The surface this nanobody covers is made of two helices and the loops beside them, on an HPF/RaiA family ribosome-associated protein from Pseudomonadota.

The target sequence: MQVQVNTDRQIQGGESLARWVEQETLTRLARFREYLTRVEVFLSDENAGKAGASDKRCRMEARPAGRPPVTVTATADKVADAFIATTDKLVRALETDIGRGKNHKGSDTIRTADGE

The starting nanobody, numbered sequentially rather than by an antibody scheme: EVQLVESGGRLVRTGGSLRLSCAASGRTVSTLTIGWFRQAPGKEREVVAAIFSGPGATWHADFVKGRFTISRDNAKNTVYLQMNSLKPEDTAVYYCAASRYFSLGNDYMYWGQGTQVTVSS

A model of the two together, with the target as the first chain:
């Protein structure tokens, strides 16, 4: 399972944040490592360049082999909290996706799940 | 709920070594991000090194690169700062602090009392 982390230039923490996110993703999704080929993490600041409060957003795309990707998002005041919330949504979505795959005798359809 | 107690600060000569300890209670250190901070008289507190929650990725400030090493001992619930090649400008009160997740900023929630490090010429 490969993990790629992409950060908006407005997100502080640089390489240290990216390394932390990569390690946390590998750890928290470890039970899915044989199910997933790739996970992409996108961190952004929804209010970058505006006066006032900032909202940090995390979007995660998990890619099972030969199956549609699973996509979830969350926002929070802090980037780490947005990432944790998104990861929790992704775990739940992947558990459901695996359950649907086991209930079919093979997947004939492409599906996308949007987490909100 | 988390308590942090620093120890190991003392007077050392330039070029010497010292290890600081941060003993945690209330939570397992692997569930915490632990940062070492320092504050010299008349200066703002600055982050020196951090070990992040989970598997334990580390970060060190450029001004201590190659001289200081943060580490964690889960069995003792303790985080260490090994300080080598000490300089007089390293003289400060050193604090450990904890956060739940990634942080290099000022959002640490729990703070120790501080331990004085003095580096003589």
């Amino acid at each position: 399972m490969q993990v790629q982390v992409n950060t908006d230039r407005q997100i502080q923490g640089g390489e240290s944040l990216a390394r932390w996110v990569e390690q946390e993703t590998l750890t928290r999704l470890a039970r899915f490592r044989e199910y997933l080929t790739r996970v992409e993490v996108f961190l952004s600041d929804e209010n970058a360049g505006k006066a006032g409060a900032s909202d940090k957003r995390c979007r995660m795309e998990a890619r099972p082999a030969g199956r549609p990707p699973v996509t979830v998002t969350a926002t929070a005041d802090k980037v780490a909290d947005a990432f944790i919330a998104t990861t929790d949504k992704l775990v739940r979505a992947l558990e459901t996706d695996i359950g649907r795959g086991k209930n079919h005798k093979g997947s004939d359809t492409i599906r996308t799940a949007d987490g909100e | 709920e988390v308590q942090l107690v620093e120890s190991g600060g003392r007077l050392v000569r330039t070029g010497g070594s010292l290890r600081l300890s941060c003993a945690a209670s209330g939570r397992t250190v692997s569930t915490l991000t632990i940062g070492w901070f320092r504050q010299a008289p008349g200066k703002e507190r600055e982050v020196v090194a951090a070990i992040f929650s989970g598997p334990g990725a580390t970060w060190h400030a450029d001004f201590v690169k190659g001289r200081f090493t943060i580490s964690r001992d889960n069995a003792k619930n303790t985080v260490y700062l090994q300080m080598n090649s000490l300089k007089p400008e390293d003289t400060a009160v050193y604090y450990c602090a904890a956060s739940r997740y990634f942080s290099l900023g000022n959002d640490y929630m729990y703070w120790g009392q501080g331990t004085q490090v003095t580096v003589s010429s």

Target Trp20 meets four binder residues: Phe52 of CDR2 and Tyr101 and Phe102 of CDR3 rest against it, while the backbone of Ser53 hydrogen-bonds to it. Binder Asp107 forms a salt bridge with target Lys78. All structures and binding changes here are computed by a model, not measured. Each trial modifies the working design, meaning the best variant so far.

Trial 1 makes G54R+L104V, and the predicted effect is strongly negative. Binder Gly54 in CDR2 grazes target Glu24, while Leu104 in CDR3 has no regular partner. The variant cannot be placed reliably. Arginine might crowd the helix, but either mutation could be responsible.

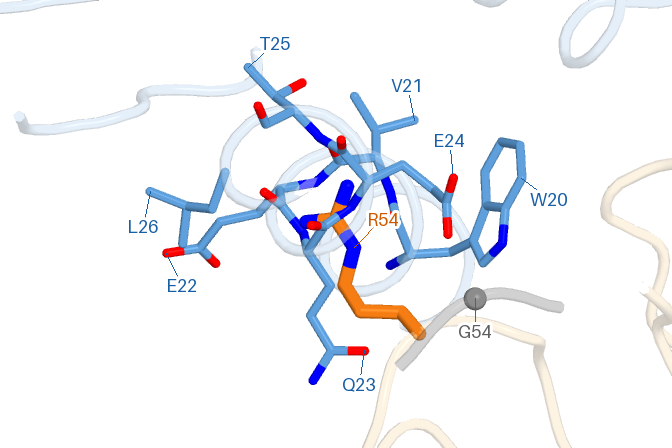
G54R near target Gln23 and Glu24, with the old residue in gray, the new one in orange and the target's residues in blue. In every panel, a dashed line is a polar contact in that particular model; the text follows the consensus of the predictions, so the two can differ.

With F52P+S53R, trial 2 is predicted to bind far worse. Both original residues engage target Trp20, and no dependable pose remains once they change. Proline removes an aromatic ring and restricts the backbone, while arginine adds bulk and charge.

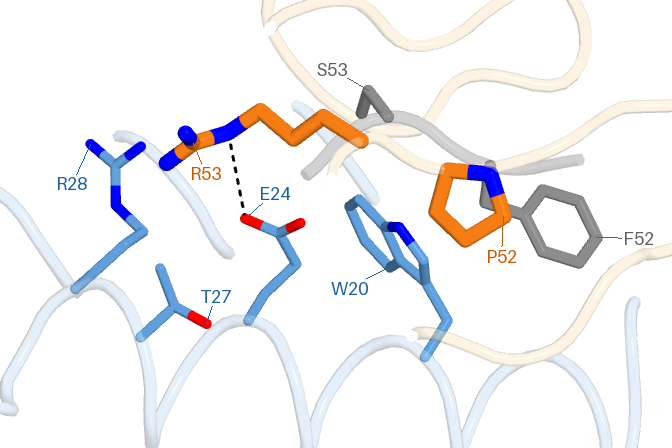
F52P+S53R with target Trp20, Glu24, Thr27 and Arg28.

Trial 3, P55S, is predicted to stabilize the complex and becomes the working design. The CDR2 proline only brushes target Gln23, Glu24 and Thr27, whereas serine settles against Gln23. Binder Phe52 also gains contact with target Ser16, suggesting that the loop fits more closely without proline's rigid ring.

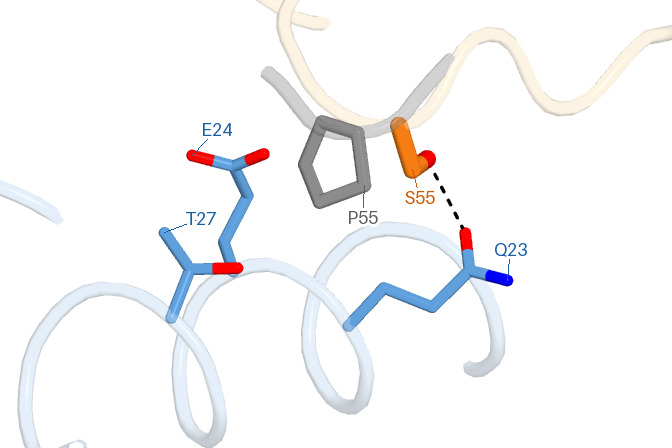
P55S beside target Gln23, Glu24 and Thr27.

Trial 4 introduces Y101H, which the model finds much less likely to bind. Binder Tyr101 lies against target Trp20, Ala80 and Ile84, and the histidine variant has no convincing placement. A smaller, more polar ring probably covers this hydrophobic patch poorly.

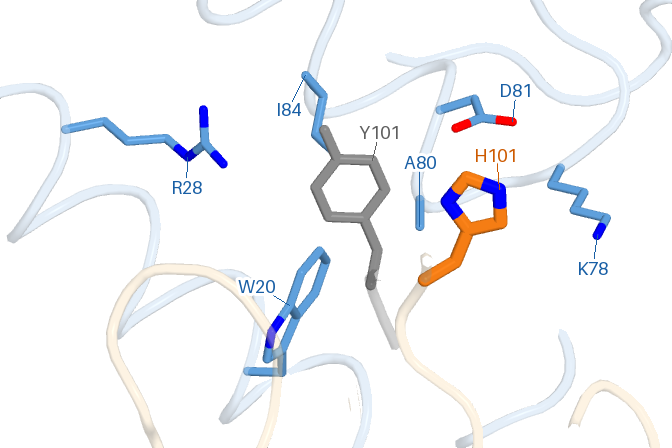
Y101H with target Trp20, Ala80 and Ile84.

In trial 5, T58P+Y101R is far inferior by the score. Binder Thr58 in CDR2 hardly reaches target Ser16, so placing a charge on Tyr101's nonpolar patch seems the likelier cause. Proline could also distort CDR2, and the modelled complex is too uncertain to decide.

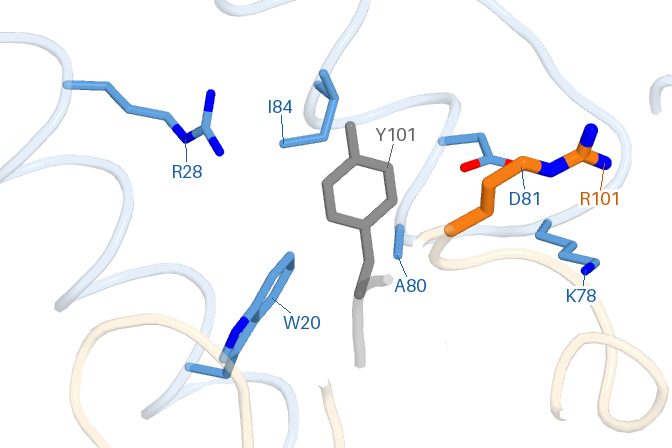
Y101R near target Trp20, Ala80 and Ile84.

Trial 6 makes S53G and is predicted to bind worse. The backbone hydrogen bond to target Trp20 disappears, although binder Ala57 and Leu104 gain contacts with target Arg19 and Gln12, respectively. Glycine has the backbone atoms for that bond, so its flexibility may be letting the loop drift.

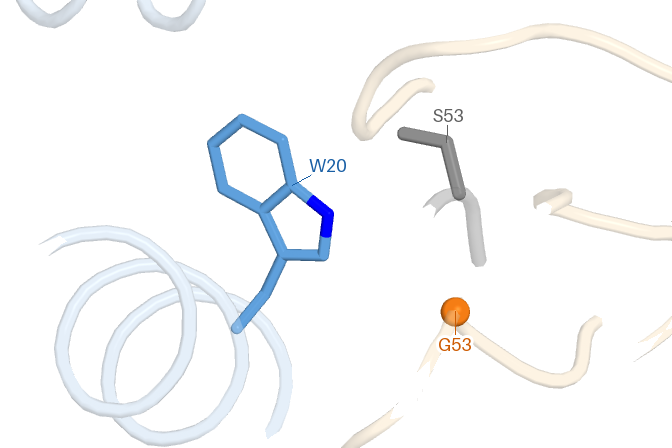
S53G beside target Trp20.

For trial 7, W59Y+F102W, the predicted effect is positive, and both mutations carry forward. Binder position 59 in CDR2 touches target Ser16 with either ring. Trp102 keeps phenylalanine's contacts with target Gly13, Ser16, Leu17 and Trp20, reaches Val79 as well, and hydrogen-bonds to Ser16. Its indole offers more surface and an NH donor, which plausibly suit this mostly nonpolar site with a polar edge.

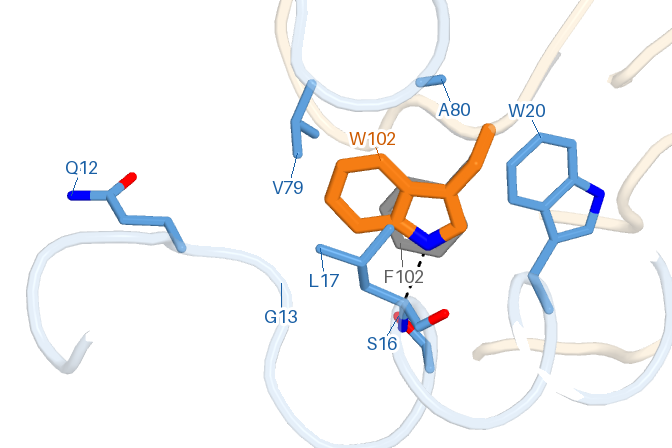
F102W among target Gly13, Ser16, Leu17, Trp20 and Val79.

Trial 8 applies W102F while keeping Tyr59, and is inferior by the score. The target Val79 contact and Ser16 hydrogen bond both go, and binder Tyr59 loses touch with Ser16. This single reversal supports a benefit from tryptophan itself, leaving the value of W59Y unresolved.

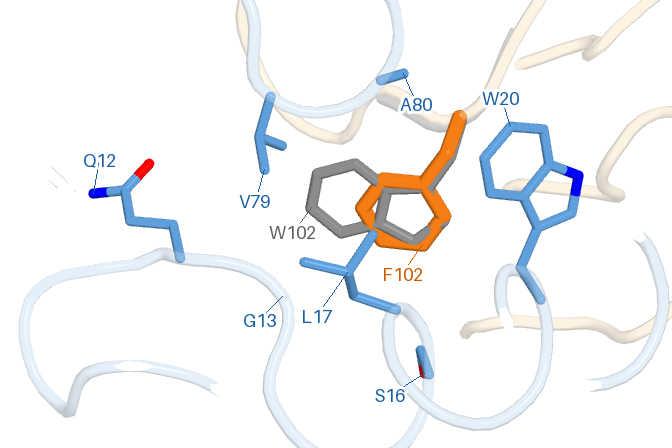
W102F with target Ser16, Leu17, Trp20 and Val79.

Y101M+W102D, in trial 9, is predicted to destabilize the complex severely. Both CDR3 rings against target Trp20 are removed, and no clear binding arrangement emerges. Methionine lacks a flat face, and aspartate would probably be costly to bury beside target Leu17 and Val79.

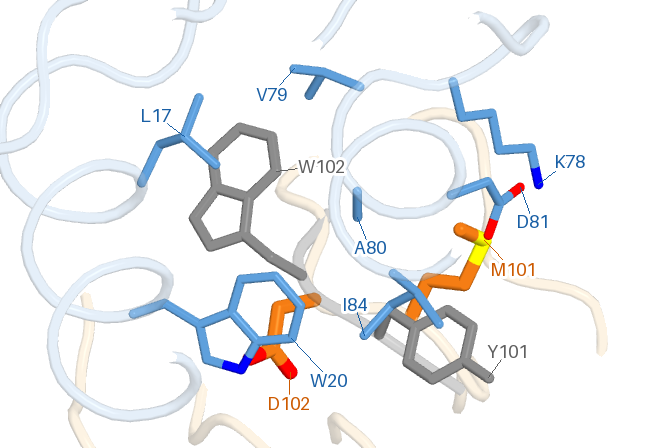
Y101M+W102D near target Leu17, Trp20, Val79 and Ile84.

Trial 10 tests S53R alone, with a strongly negative predicted effect. Where serine's backbone bonds to target Trp20, arginine leaves the model without a trustworthy pose. A long, charged side chain may simply not fit so near the helix.

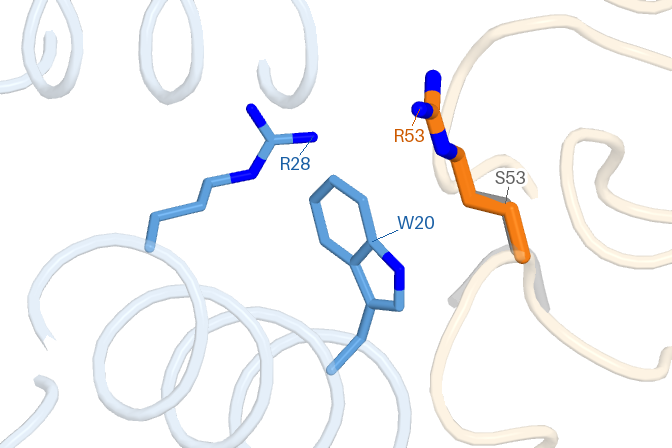
S53R near target Trp20 and Arg28.

Trial 11 combines T58D+W102S and is far less likely to bind, by the model. Binder Thr58 now just skims target Arg19, while Trp102 touches both helices. Losing the indole is the more plausible cause, though the variant's contacts are uncertain and the added charge could contribute.

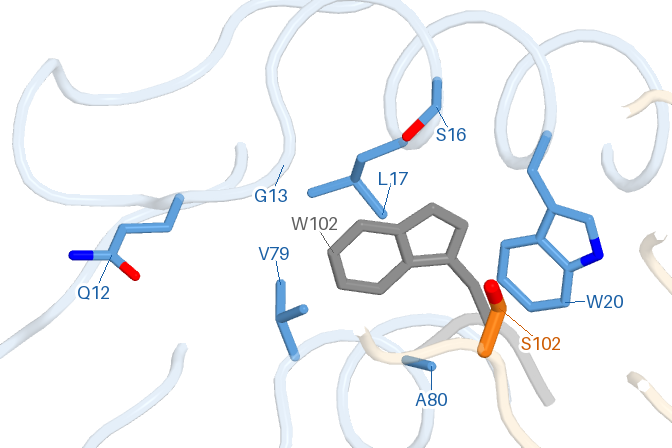
W102S with target Ser16, Leu17, Trp20 and Val79.

In trial 12, W102Y is predicted to bind worse. Tyrosine still hydrogen-bonds to target Ser16 and lies against Ser16, Leu17 and Trp20, but gives up Gly13 and Val79. The hydrogen bond alone therefore seems insufficient to match tryptophan's broader ring.

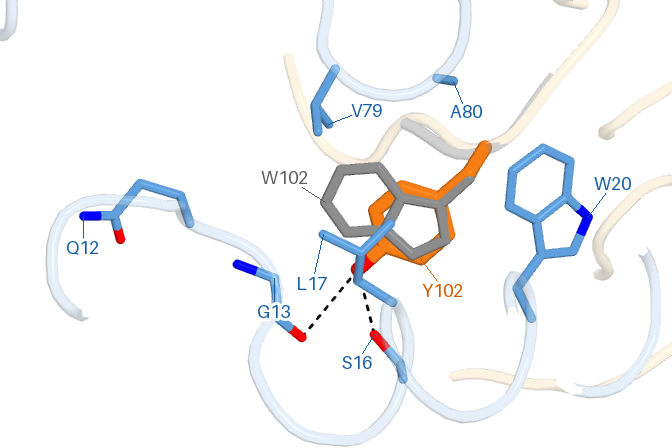
W102Y among target Gly13, Ser16, Leu17, Trp20 and Val79.

Trial 13, S53Y+W102Y, comes out far inferior by the score. Two partners of target Trp20 change, and the binder's position becomes uncertain. Since W102Y alone costs less, the bulky ring at 53 probably adds to the damage.

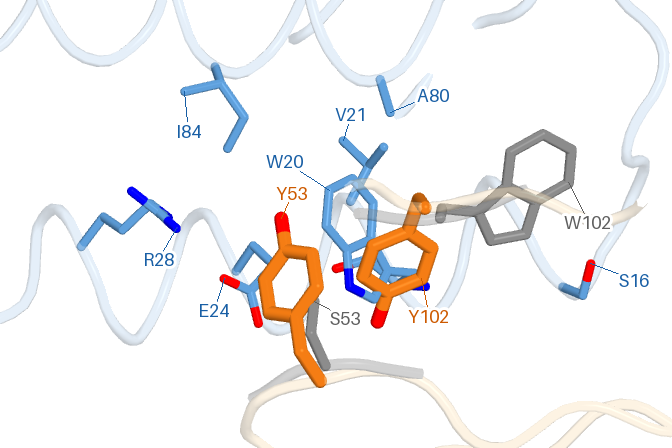
S53Y+W102Y near target Ser16, Trp20 and Glu24.

Trial 14 makes S53D, which is predicted to destabilize the complex greatly. The nanobody adopts a different pose, in which Asp53 forms a salt bridge with target Lys78 instead of the backbone bond to Trp20. That charge pair apparently cannot make up for leaving the original arrangement.

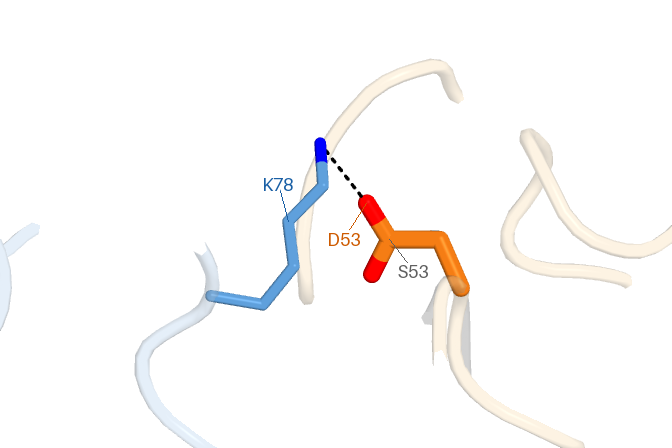
S53D with target Lys78.

With Y101N in trial 15, the predicted effect is sharply negative. In the working design, Tyr101 leans on target Trp20 and Ile84; with asparagine, no pose is well supported. A short polar amide is presumably a poor substitute for a ring on these hydrophobic side chains.

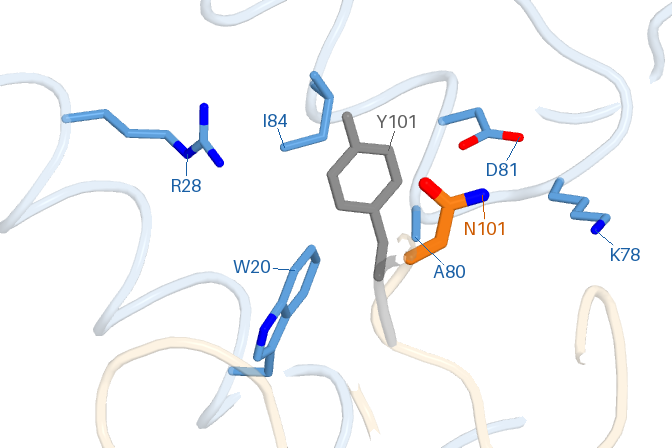
Y101N near target Trp20, Ala80 and Ile84.

Trial 16 pairs S53N+G54D and is predicted to bind much worse. Binder Ser53 bonds to target Trp20 and binder Gly54 sits just within reach of target Glu24, but their replacements cannot be located with confidence. Crowding, repulsion from Glu24 or the loss of glycine's backbone freedom could each play a part.

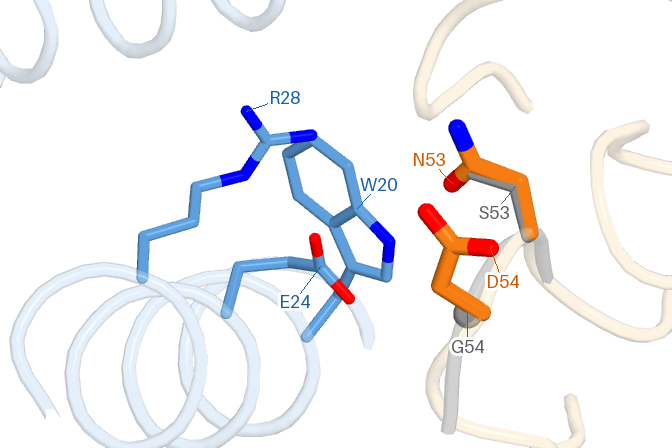
S53N+G54D near target Trp20, Glu24 and Arg28.

Trial 17, A57I, is superior by the score and joins the working design. Alanine in CDR2 scarcely reaches target Arg19, whereas isoleucine rests on both Arg19 and Gln23, probably using the carbon stretches of those polar side chains. Binder Trp102 loses its packing against target Ser16 but retains the hydrogen bond.

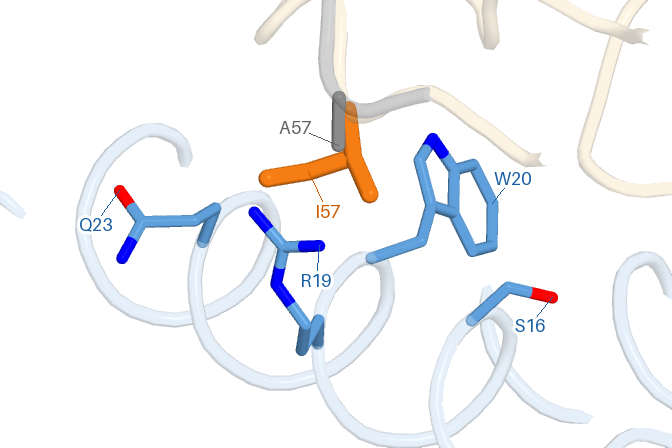
A57I beside target Arg19 and Gln23.

For G54N+W102H in trial 18, the predicted effect is strongly negative. Binder Trp102 spans target Gly13, Leu17, Trp20 and Val79, and the model cannot settle on a pose for the variant. Histidine is probably too small and polar to cover that site, though replacing the glycine next to target Glu24 may also matter.

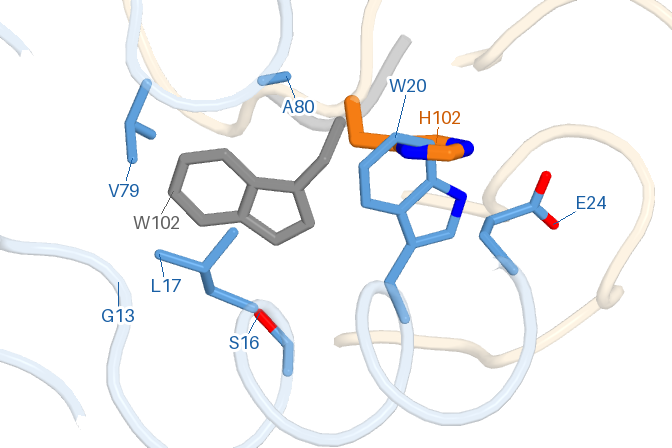
W102H near target Gly13, Ser16, Leu17, Trp20 and Val79.

In trial 19, S55N+I57E is much less likely to bind, by the model. Binder Asn55 keeps serine's contact with target Gln23 and its backbone bond to Glu24, adding hydrogen bonds to Glu24 and the Trp20 backbone. Binder Glu57 keeps isoleucine's partners and forms a salt bridge with target Arg19, while binder Phe52 loses target Ser16. These contacts do not explain so large a drop, though stripping water from the new polar groups may be costly.

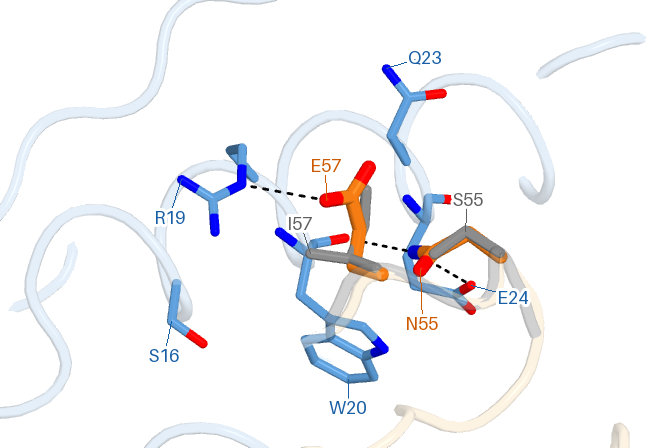
S55N+I57E with target Arg19, Trp20, Gln23 and Glu24.

The best design overall comes from trial 17 and carries P55S+A57I+W59Y+F102W. It is predicted to bind far better than the start, and its interface is modelled with confidence.

The final sequence: EVQLVESGGRLVRTGGSLRLSCAASGRTVSTLTIGWFRQAPGKEREVVAAIFSGSGITYHADFVKGRFTISRDNAKNTVYLQMNSLKPEDTAVYYCAASRYWSLGNDYMYWGQGTQVTVSS

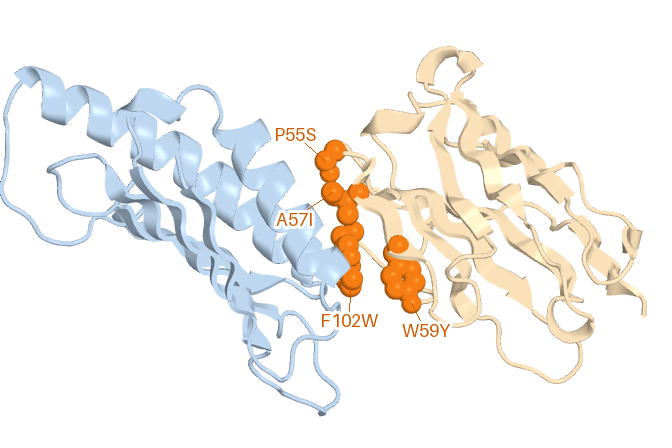
The whole final complex, with the target in pale blue, the binder in pale orange and the side chains that differ from the start as orange spheres.

Against this target, the predictions favor a binder that surrounds target Trp20 with aromatic rings, here at positions 52, 101 and 102. Tryptophan leads the residues tried at 102, reaching target Val79 while hydrogen-bonding to Ser16, and tyrosine leads at 101, against target Ile84. In CDR2 they favor Ser53 with its backbone bond to Trp20, a small serine at 55 beside target Gln23 and Glu24, and a nonpolar isoleucine at 57 across target Arg19 and Gln23. Binder Phe52 and Gly54 look worth keeping, although neither is changed alone, and the salt bridge from binder Asp107 to target Lys78 persists untested.

The predictions disfavor smaller polar residues or charges at 101 and 102, and every larger side chain tried at 53. Extra hydrogen bonds and salt bridges are an unreliable guide here, since variants that gain them can still be predicted to bind far worse.